Minibinder variants against a DUF4124 domain-containing protein

The target is a DUF4124 domain-containing protein, and the sequence used here may cover just one domain of it. Its binding site is made of loops and parts of strands, with a mix of hydrophobic, polar and charged residues.

Target sequence: MLSSLLTSALALALLAGPAPGWDGVYSYTQDGGRTAGGSPILVTWRLTLKGEACEFHGEGFQTLETFQCTAHATPQGLEVRFLRYPPPATGNRFGVEVYKPGAPLFTLSRLQGRVLTRWTGFVPDEGVARSPAPYLKKVK

Starting minibinder, 73 residues: MKYKVHFNPELRRTLSAMFNANSEEVDQIIVDAIKEEGDTFTLENKKGRKIPMKATQYGDTLDIAIVLDGKEI

Here is the predicted structure of the unmutated complex.
């Protein structure tokens, strides 16, 4: 009885896992180099996570975007999906609906204590890899 | 004639959605607007919002700026 309960409790802890908090603020600065005219192409993306809710904000070169999003635990980590543009907006700064509710944006995972990002429906730069890499980094 | 039309990828995705167009078609829309209106031109979104733009050519590359409140960005 006692050894079976200990084994079951350990197995349940390993299978269910503690839900290590993803809550916090994550940042990535996209460096696209320069325009032909020499202007720097720099955009800072910030992800703010609170439970399953999130906000994804980009500001910089030709960019001022805020997406409300949702965070969904997966066996590999976390999937971030588009929810809406912040009300009363129904599109981005140009009034355009680029993303629809439920659209995948990216995933987060952990490898050796590092947060990795895999870009899916959102790609911050045409030149970034779609494989997991340390783009978004926790800053709070 | 092939141009490299250069602007931020999020803006490119916006224009792709605005015109239901792929990246090459967006480039052609911009090139055609320049032919018709000159290097200062205006694209209109689906909701009738006008996006004034300016192109500056450096060889075979067109740098695209957005003109908001009288300022290029």
């Amino acid at each position: 009885m006692l050894s079976s309960l200990l084994t079951s409790a350990l197995a349940l802890a390993l299978l269910a896992g503690p839900a290590p908090g993803w809550d916090g603020v994550y940042s990535y600065t996209q460096d696209g180099g320069r325009t032909a005219g020499g202007s720097p192409i720099l955009v800072t993306w910030r992800l703010t996570l609170k439970g399953e809710a999130c906000e994804f904000h980009g500001e910089g070169f030709q960019t001022l975007e805020t997406f409300q999003c949702t965070a969904h635990a997966t066996p590999q980590g976390l999937e971030v999906r588009f929810l809406r543009y912040p009300p009363p907006a129904t599109g981005n700064r140009f009034g355009v609906e680029v993303y629809k509710p439920g659209a995948p944006l990216f995933t987060l995972s952990r490898l050796q204590g590092r947060v990795l990002t895999r870009w899916t429906g959102f790609v911050p730069d045409e030149g970034v890899a779609r494989s997991p890499a340390p783009y978004l980094k926790k800053v709070k | 004639m092939k141009y490299k039309v250069h602007f931020n990828p999020e803006l490119r995705r916006t224009l792709s959605a605005m015109f239901n167009a792929n990246s090459e078609e967006v480039d052609q829309i911009i090139v055609d607007a320049i032919k018709e209106e000159g290097d200062t031109f205006t694209l209109e979104n689906k909701k009738g919002r006008k996006i004034p733009m300016k192109a500056t050519q450096y060889g075979d590359t067109l740098d695209i700026a957005i003109v908001l409140d009288g300022k290029e960005i």

The site includes target Thr35 to Gly37, Phe61 to Glu65, Asn92 to Tyr99 and Phe122 to Glu126. The binder faces it with its first helix, the loop before that helix and several strands. All structures and binding outcomes here are computer predictions, not measurements. Each variant is built on and compared with the working design, the best so far, which at first is the starting sequence.

Mutating tyrosine 58 to aspartate, in the binder's third strand, ranks worse. The tyrosine lies against target Ala36 and Gly37, while the aspartate reaches only Ala36. A short, charged side chain may be a poor cover for these small loop residues, though contacts also shift around binder Asn8 and Glu10.

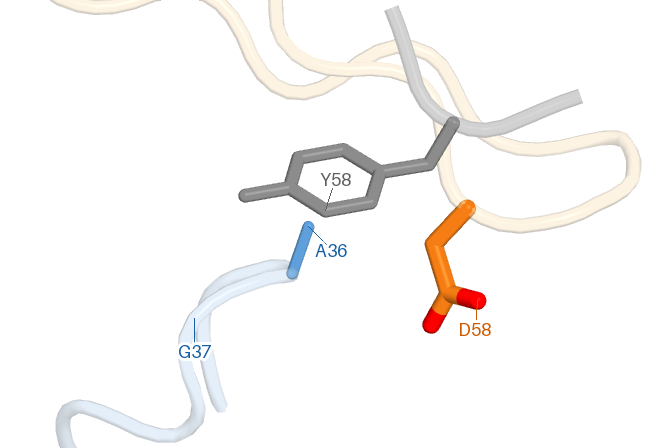
Tyrosine 58 to aspartate, with the old side chain in gray, the new one in orange and target Ala36 and Gly37 in blue. Throughout, dashed lines are the polar contacts of just the one model drawn; some don't hold up in repeat predictions, and the text doesn't count them.

Changing leucine 11 to alanine in the first helix is expected to hurt. The leucine rests on target Phe94, whereas the alanine makes no lasting contact with the target. A methyl group is probably too short to reach the aromatic ring.

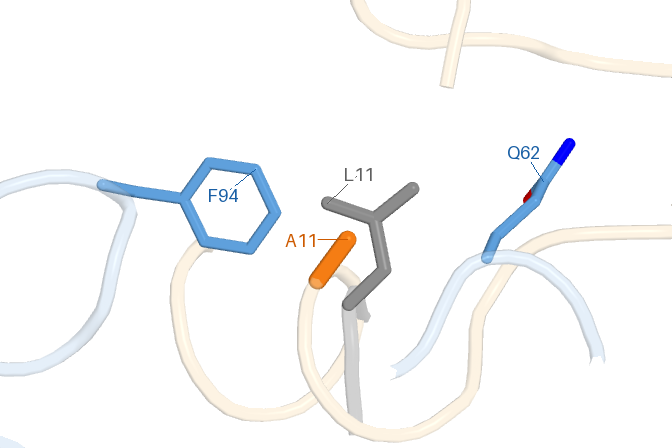
Leucine 11 to alanine, with target Gln62 and Phe94.

With arginine 49 to valine, in the third strand, predicted affinity rises. The arginine only grazes target Phe94, and the valine settles against target Val96. A compact nonpolar side chain plausibly suits this hydrophobic patch better than a long, charged one. Val49 enters the working design.

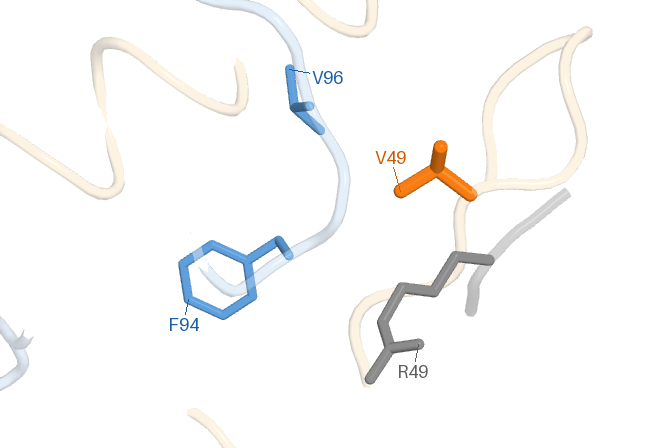
Arginine 49 to valine near target Phe94 and Val96, with the old binder overlaid on the new pose.

Isoleucine 73 to leucine, at the binder's C-terminus, is disfavored by the calculation. The backbone of Ile73 hydrogen-bonds to target Gln62, but the leucine loses that bond and only brushes target Gln62 and Arg93. Isoleucine's beta-branching, which suits strands, may help hold the backbone in place.

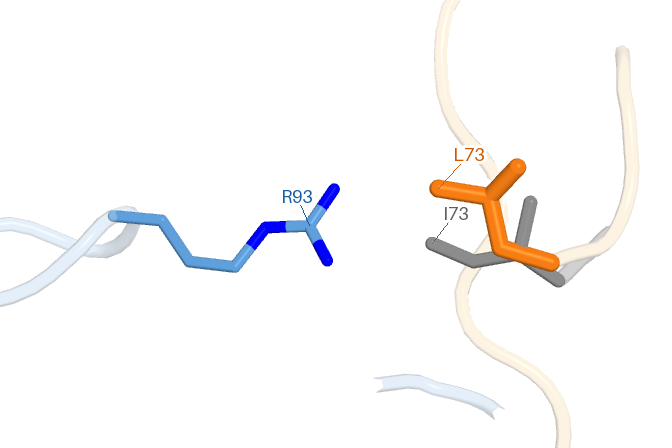
Isoleucine 73 to leucine, beside target Arg93.

The variant with tyrosine 58 to glutamine is predicted to bind worse. Glutamine keeps the contact with target Ala36 and gives up Gly37. Binder Glu10 gains contacts, but binder His6 leaves target Thr35 and binder Leu11 leaves target Phe94. Since glutamine is neutral, charge alone seems not to explain the losses at this position.

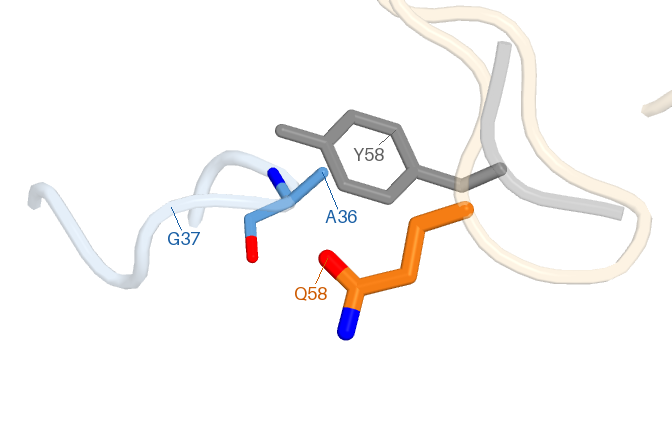
Tyrosine 58 to glutamine, with target Ala36 and Gly37.

Tyrosine 58 to leucine ranks far worse. Leucine also touches target Ala36 without reaching Gly37, so being hydrophobic is evidently not enough to replace the ring. Its forked shape may fit the loop poorly, but the contacts do not explain the size of the drop.

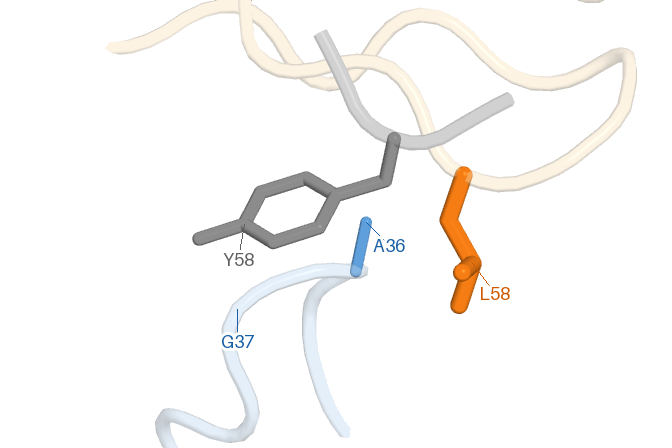
Tyrosine 58 to leucine, with target Ala36 and Gly37.

In the loop before the first helix, asparagine 8 to serine is favored by the calculation. Both residues sit against target Phe61 and Gln62 and bond to Gln62 through their own backbone. The asparagine's hydrogen bonds to target Thr63 and the Phe61 backbone give way to one from serine to the Gln62 backbone. The smaller residue may let its neighbors settle closer: binder Glu10 now meets target Thr63 and the Leu64 backbone, and binder His6 bonds to the target's Ala36 backbone, although binder Arg13 loses its bond to target Tyr99. Ser8 is carried forward.

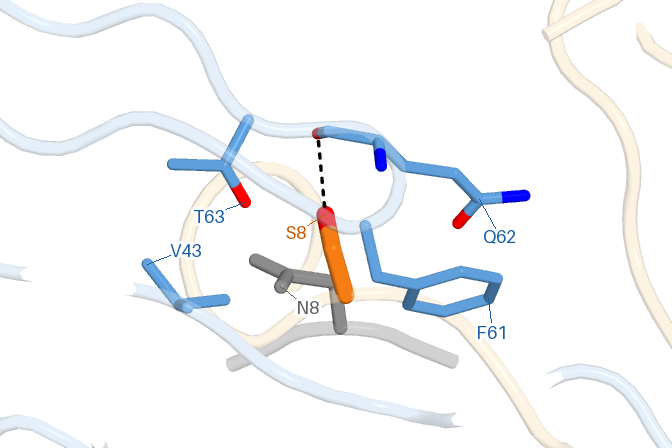
Asparagine 8 to serine, among target Val43, Phe61, Gln62 and Thr63.

On changing isoleucine 66 to asparagine in the fourth strand, predicted affinity falls. The isoleucine spans target Gln62 and Phe94, while the asparagine retains only Phe94, and binder Leu68 loses its own contact with that ring. A polar amide is probably a poor partner for this largely nonpolar surface.

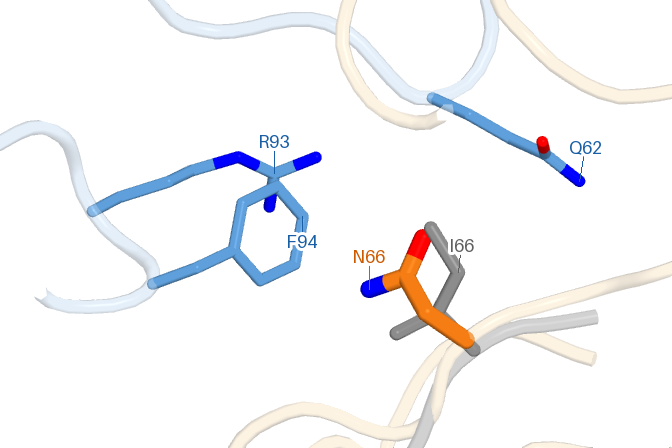
Isoleucine 66 to asparagine, with target Gln62, Arg93 and Phe94.

Proline 9 to glycine, at the start of the first helix, leaves the ranking about the same. The proline's packing against target Pro124 and Asp125 dwindles to a light touch. A new hydrogen bond from binder Arg13 to the target's Pro124 backbone may compensate. The working design keeps Pro9.

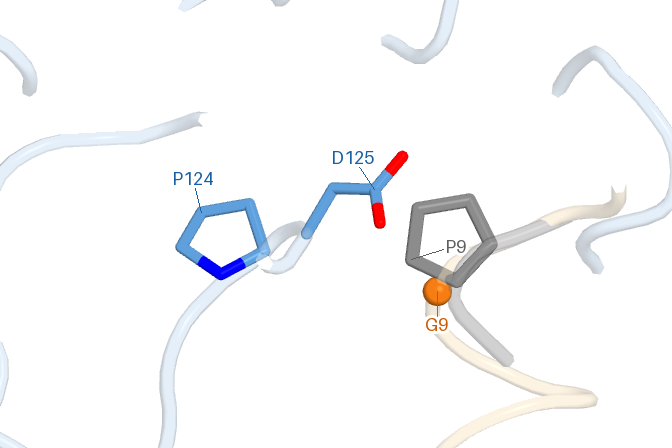
Proline 9 to glycine, next to target Pro124 and Asp125.

A variant combining serine 8 to aspartate with leucine 11 to phenylalanine ranks worse. The aspartate bonds to target Thr63 in place of the Gln62 backbone, and binder Glu10 loses its hold on target Thr63 and Leu64. The phenylalanine presses against target Phe94, which the leucine only skims in the working design. This variant alone cannot assign the loss to either mutation.

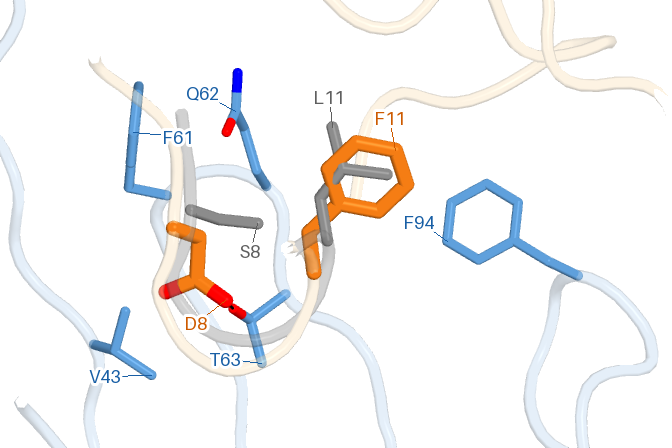
Serine 8 to aspartate and leucine 11 to phenylalanine, with target Phe61, Gln62, Thr63 and Phe94.

Together, histidine 6 to isoleucine in the first strand and leucine 11 to isoleucine are expected to help. Ile6 stays against target Thr35, without the histidine's hydrogen bond to the Ala36 backbone. Ile11 turns a marginal contact with target Phe94 into steady packing. The gain could come from that packing, from isoleucine's preference for strands at position 6, or from both. Both mutations join the working design.

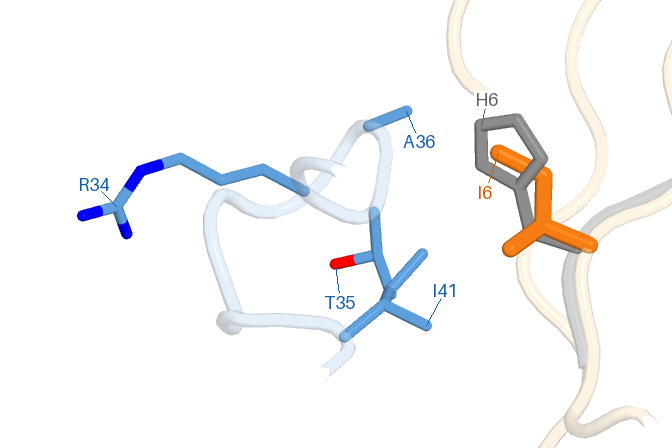
Histidine 6 to isoleucine, with target Arg34, Thr35, Ala36 and Ile41.

With tyrosine 58 to histidine, predicted affinity is essentially unchanged. Histidine contacts target Ala36 and not Gly37, just as aspartate, glutamine and leucine do, so losing Gly37 is not necessarily costly. A flat ring may preserve the fit, although the surrounding design has also changed since those variants. Tyr58 stays.

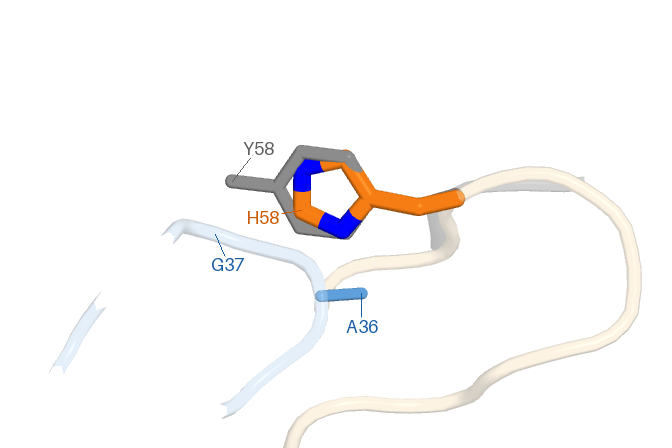
Tyrosine 58 to histidine, with target Ala36 and Gly37.

Pairing tyrosine 58 to methionine with leucine 68 to tyrosine, in the fourth strand, ranks about level with the working design. Methionine covers target Ala36 and Gly37 as the ring does, and Tyr68 takes over the leucine's contacts with target Arg93 and Phe94. Each may be an adequate substitute, or their effects may cancel. Neither is kept.

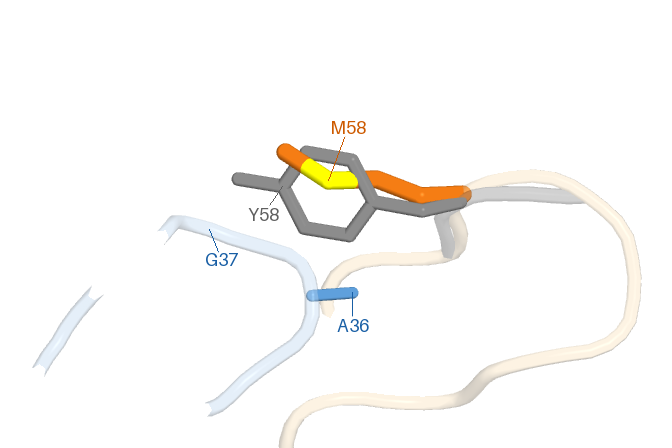
Tyrosine 58 to methionine, with target Ala36 and Gly37.

Made alone, serine 8 to aspartate is predicted to bind far worse. The aspartate bonds to target Thr63 but loses the serine's contact with Phe61 and its bond to the Gln62 backbone. Binder Glu10 again lets go of target Thr63 and Leu64. Both asparagine and aspartate at position 8 engage Thr63, which suggests that they compete with Glu10 for this spot. Partly burying a negative charge may add a further penalty.

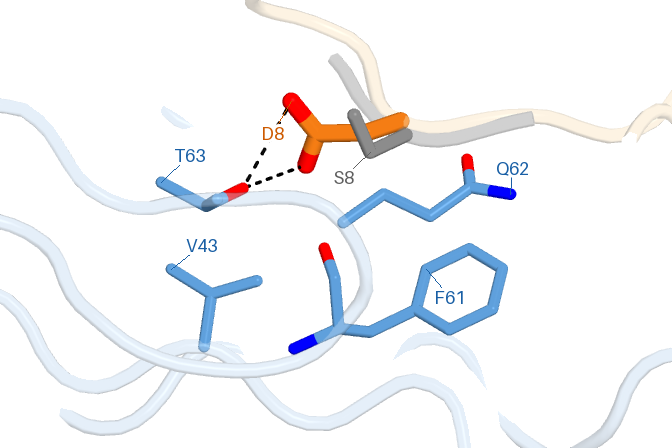
Serine 8 to aspartate, among target Val43, Phe61, Gln62 and Thr63.

Phenylalanine 7 to leucine, in the same binder loop, is neutral in the calculation. Either side chain makes only glancing contact with target Phe61 and Gln62. Binder Arg13 picks up contacts with target Val98 and Tyr99 without moving the ranking, and Phe7 is retained.

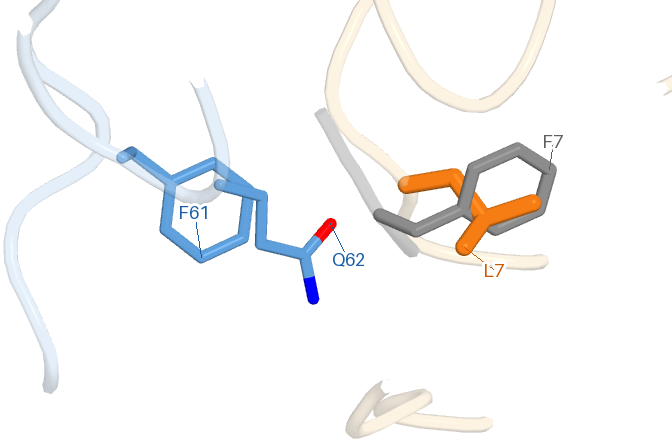
Phenylalanine 7 to leucine, near target Phe61 and Gln62.

Changing alanine 65 to leucine in the fourth strand makes little difference to predicted binding. Both residues scarcely reach target Gln62, so the extra bulk appears to add no useful packing. The working design keeps Ala65.

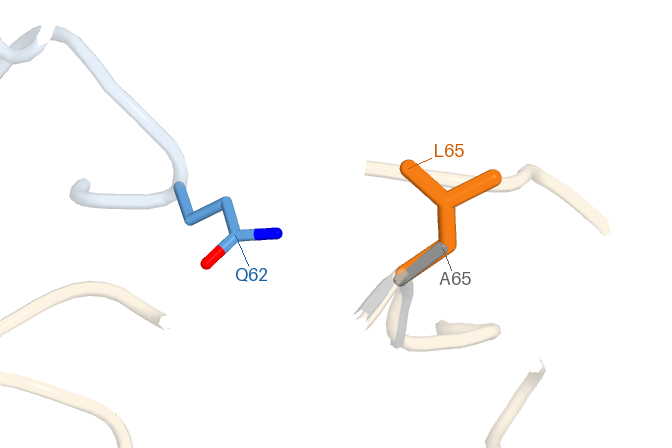
Alanine 65 to leucine, near target Gln62.

Phenylalanine 7 to methionine is expected to hurt. The phenylalanine lightly touches target Phe61 and Gln62, and the methionine only Phe61. The larger changes lie elsewhere: binder Ser8 and Ile64 lose their backbone hydrogen bonds to target Gln62, and binder Ile11 moves from target Phe94 to Gln62. The cost seems to be indirect, and a new salt bridge from binder Arg12 to target Glu126 does not make up for it.

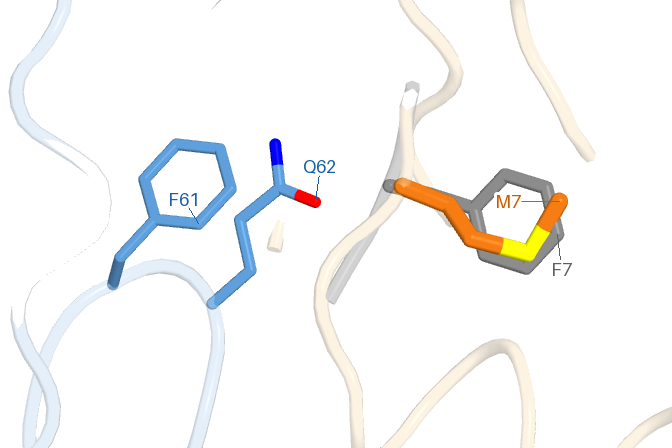
Phenylalanine 7 to methionine, near target Phe61 and Gln62.

The variant with threonine 42 to isoleucine, in the second strand, ranks about the same. Neither residue is in sustained contact with the target, which probably explains the indifference. The mutation is not adopted.

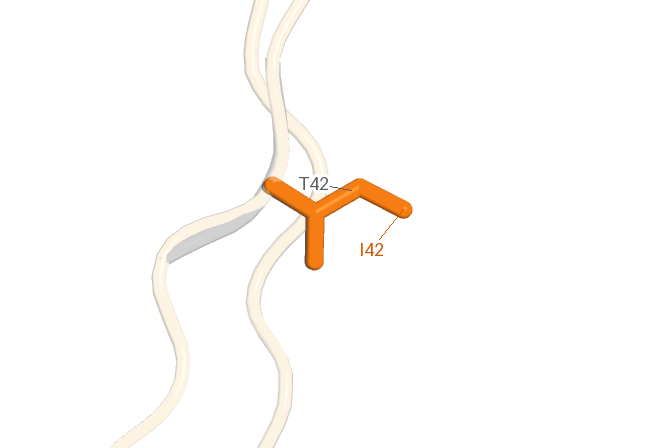
Threonine 42 to isoleucine, with no target residue close enough to be drawn.

With phenylalanine 7 to valine, predicted affinity holds steady. Valine sits at the fringe of target Phe61 and Gln62, as phenylalanine does, so the position seems not to need an aromatic ring. Phe7 remains in the working design.

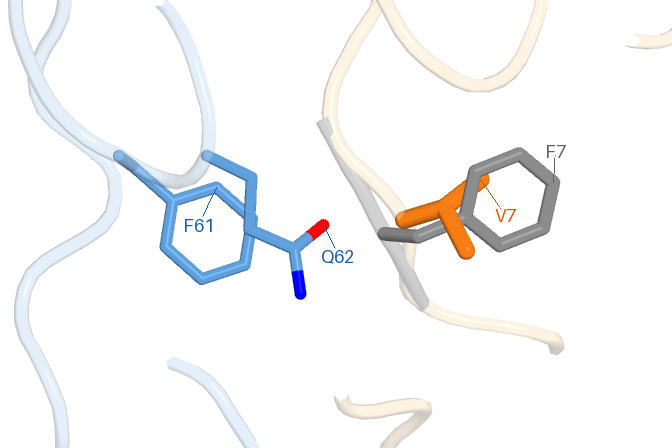
Phenylalanine 7 to valine, near target Phe61 and Gln62.

The best design overall carries histidine 6 to isoleucine, asparagine 8 to serine, leucine 11 to isoleucine and arginine 49 to valine. It ranks far better than the starting design, and its interface is predicted with confidence.

Final sequence: MKYKVIFSPEIRRTLSAMFNANSEEVDQIIVDAIKEEGDTFTLENKKGVKIPMKATQYGDTLDIAIVLDGKEI

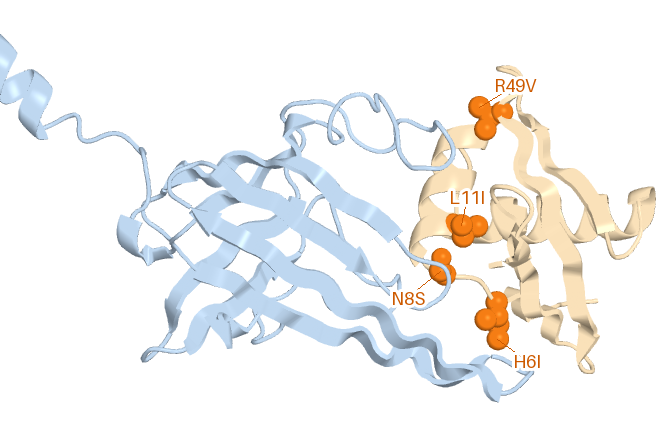
The final complex, with the target in pale blue, the binder in pale orange and the side chains that differ from the start as orange spheres.

The predictions favor a binder that covers target Phe94, Val96 and Val98 with mostly nonpolar side chains. Binder Ile11, Ile51, Ile66 and Leu68 gather around Phe94, while binder Thr14, Ala17 and Met18 extend the cover over the valines. Valine is preferred to arginine at binder position 49, although it is not among the steady contacts of the final complex.

Around target Gln62, the calculation favors a small hydrogen-bonding residue at binder position 8, with serine the best of those tried, and intact backbone bonds from binder Ser8, Ile64 and Ile73. Target Thr35 to Gly37 is met by binder Ile6, Tyr58, Thr61 and Asp63. Position 58 does best with tyrosine or histidine, or with methionine when Tyr68 accompanies it. The final model also has salt bridges from binder Glu10 to target Arg93 and from binder Arg13 to target Glu65, though no variant mutates either binder residue.

On the binder, the predictions argue most strongly against aspartate at position 8 and leucine at 58. They also disfavor aspartate or glutamine at 58, alanine at 11, asparagine at 66, and the seemingly mild changes to methionine at 7 or leucine at 73, both of which come with lost backbone bonding to target Gln62.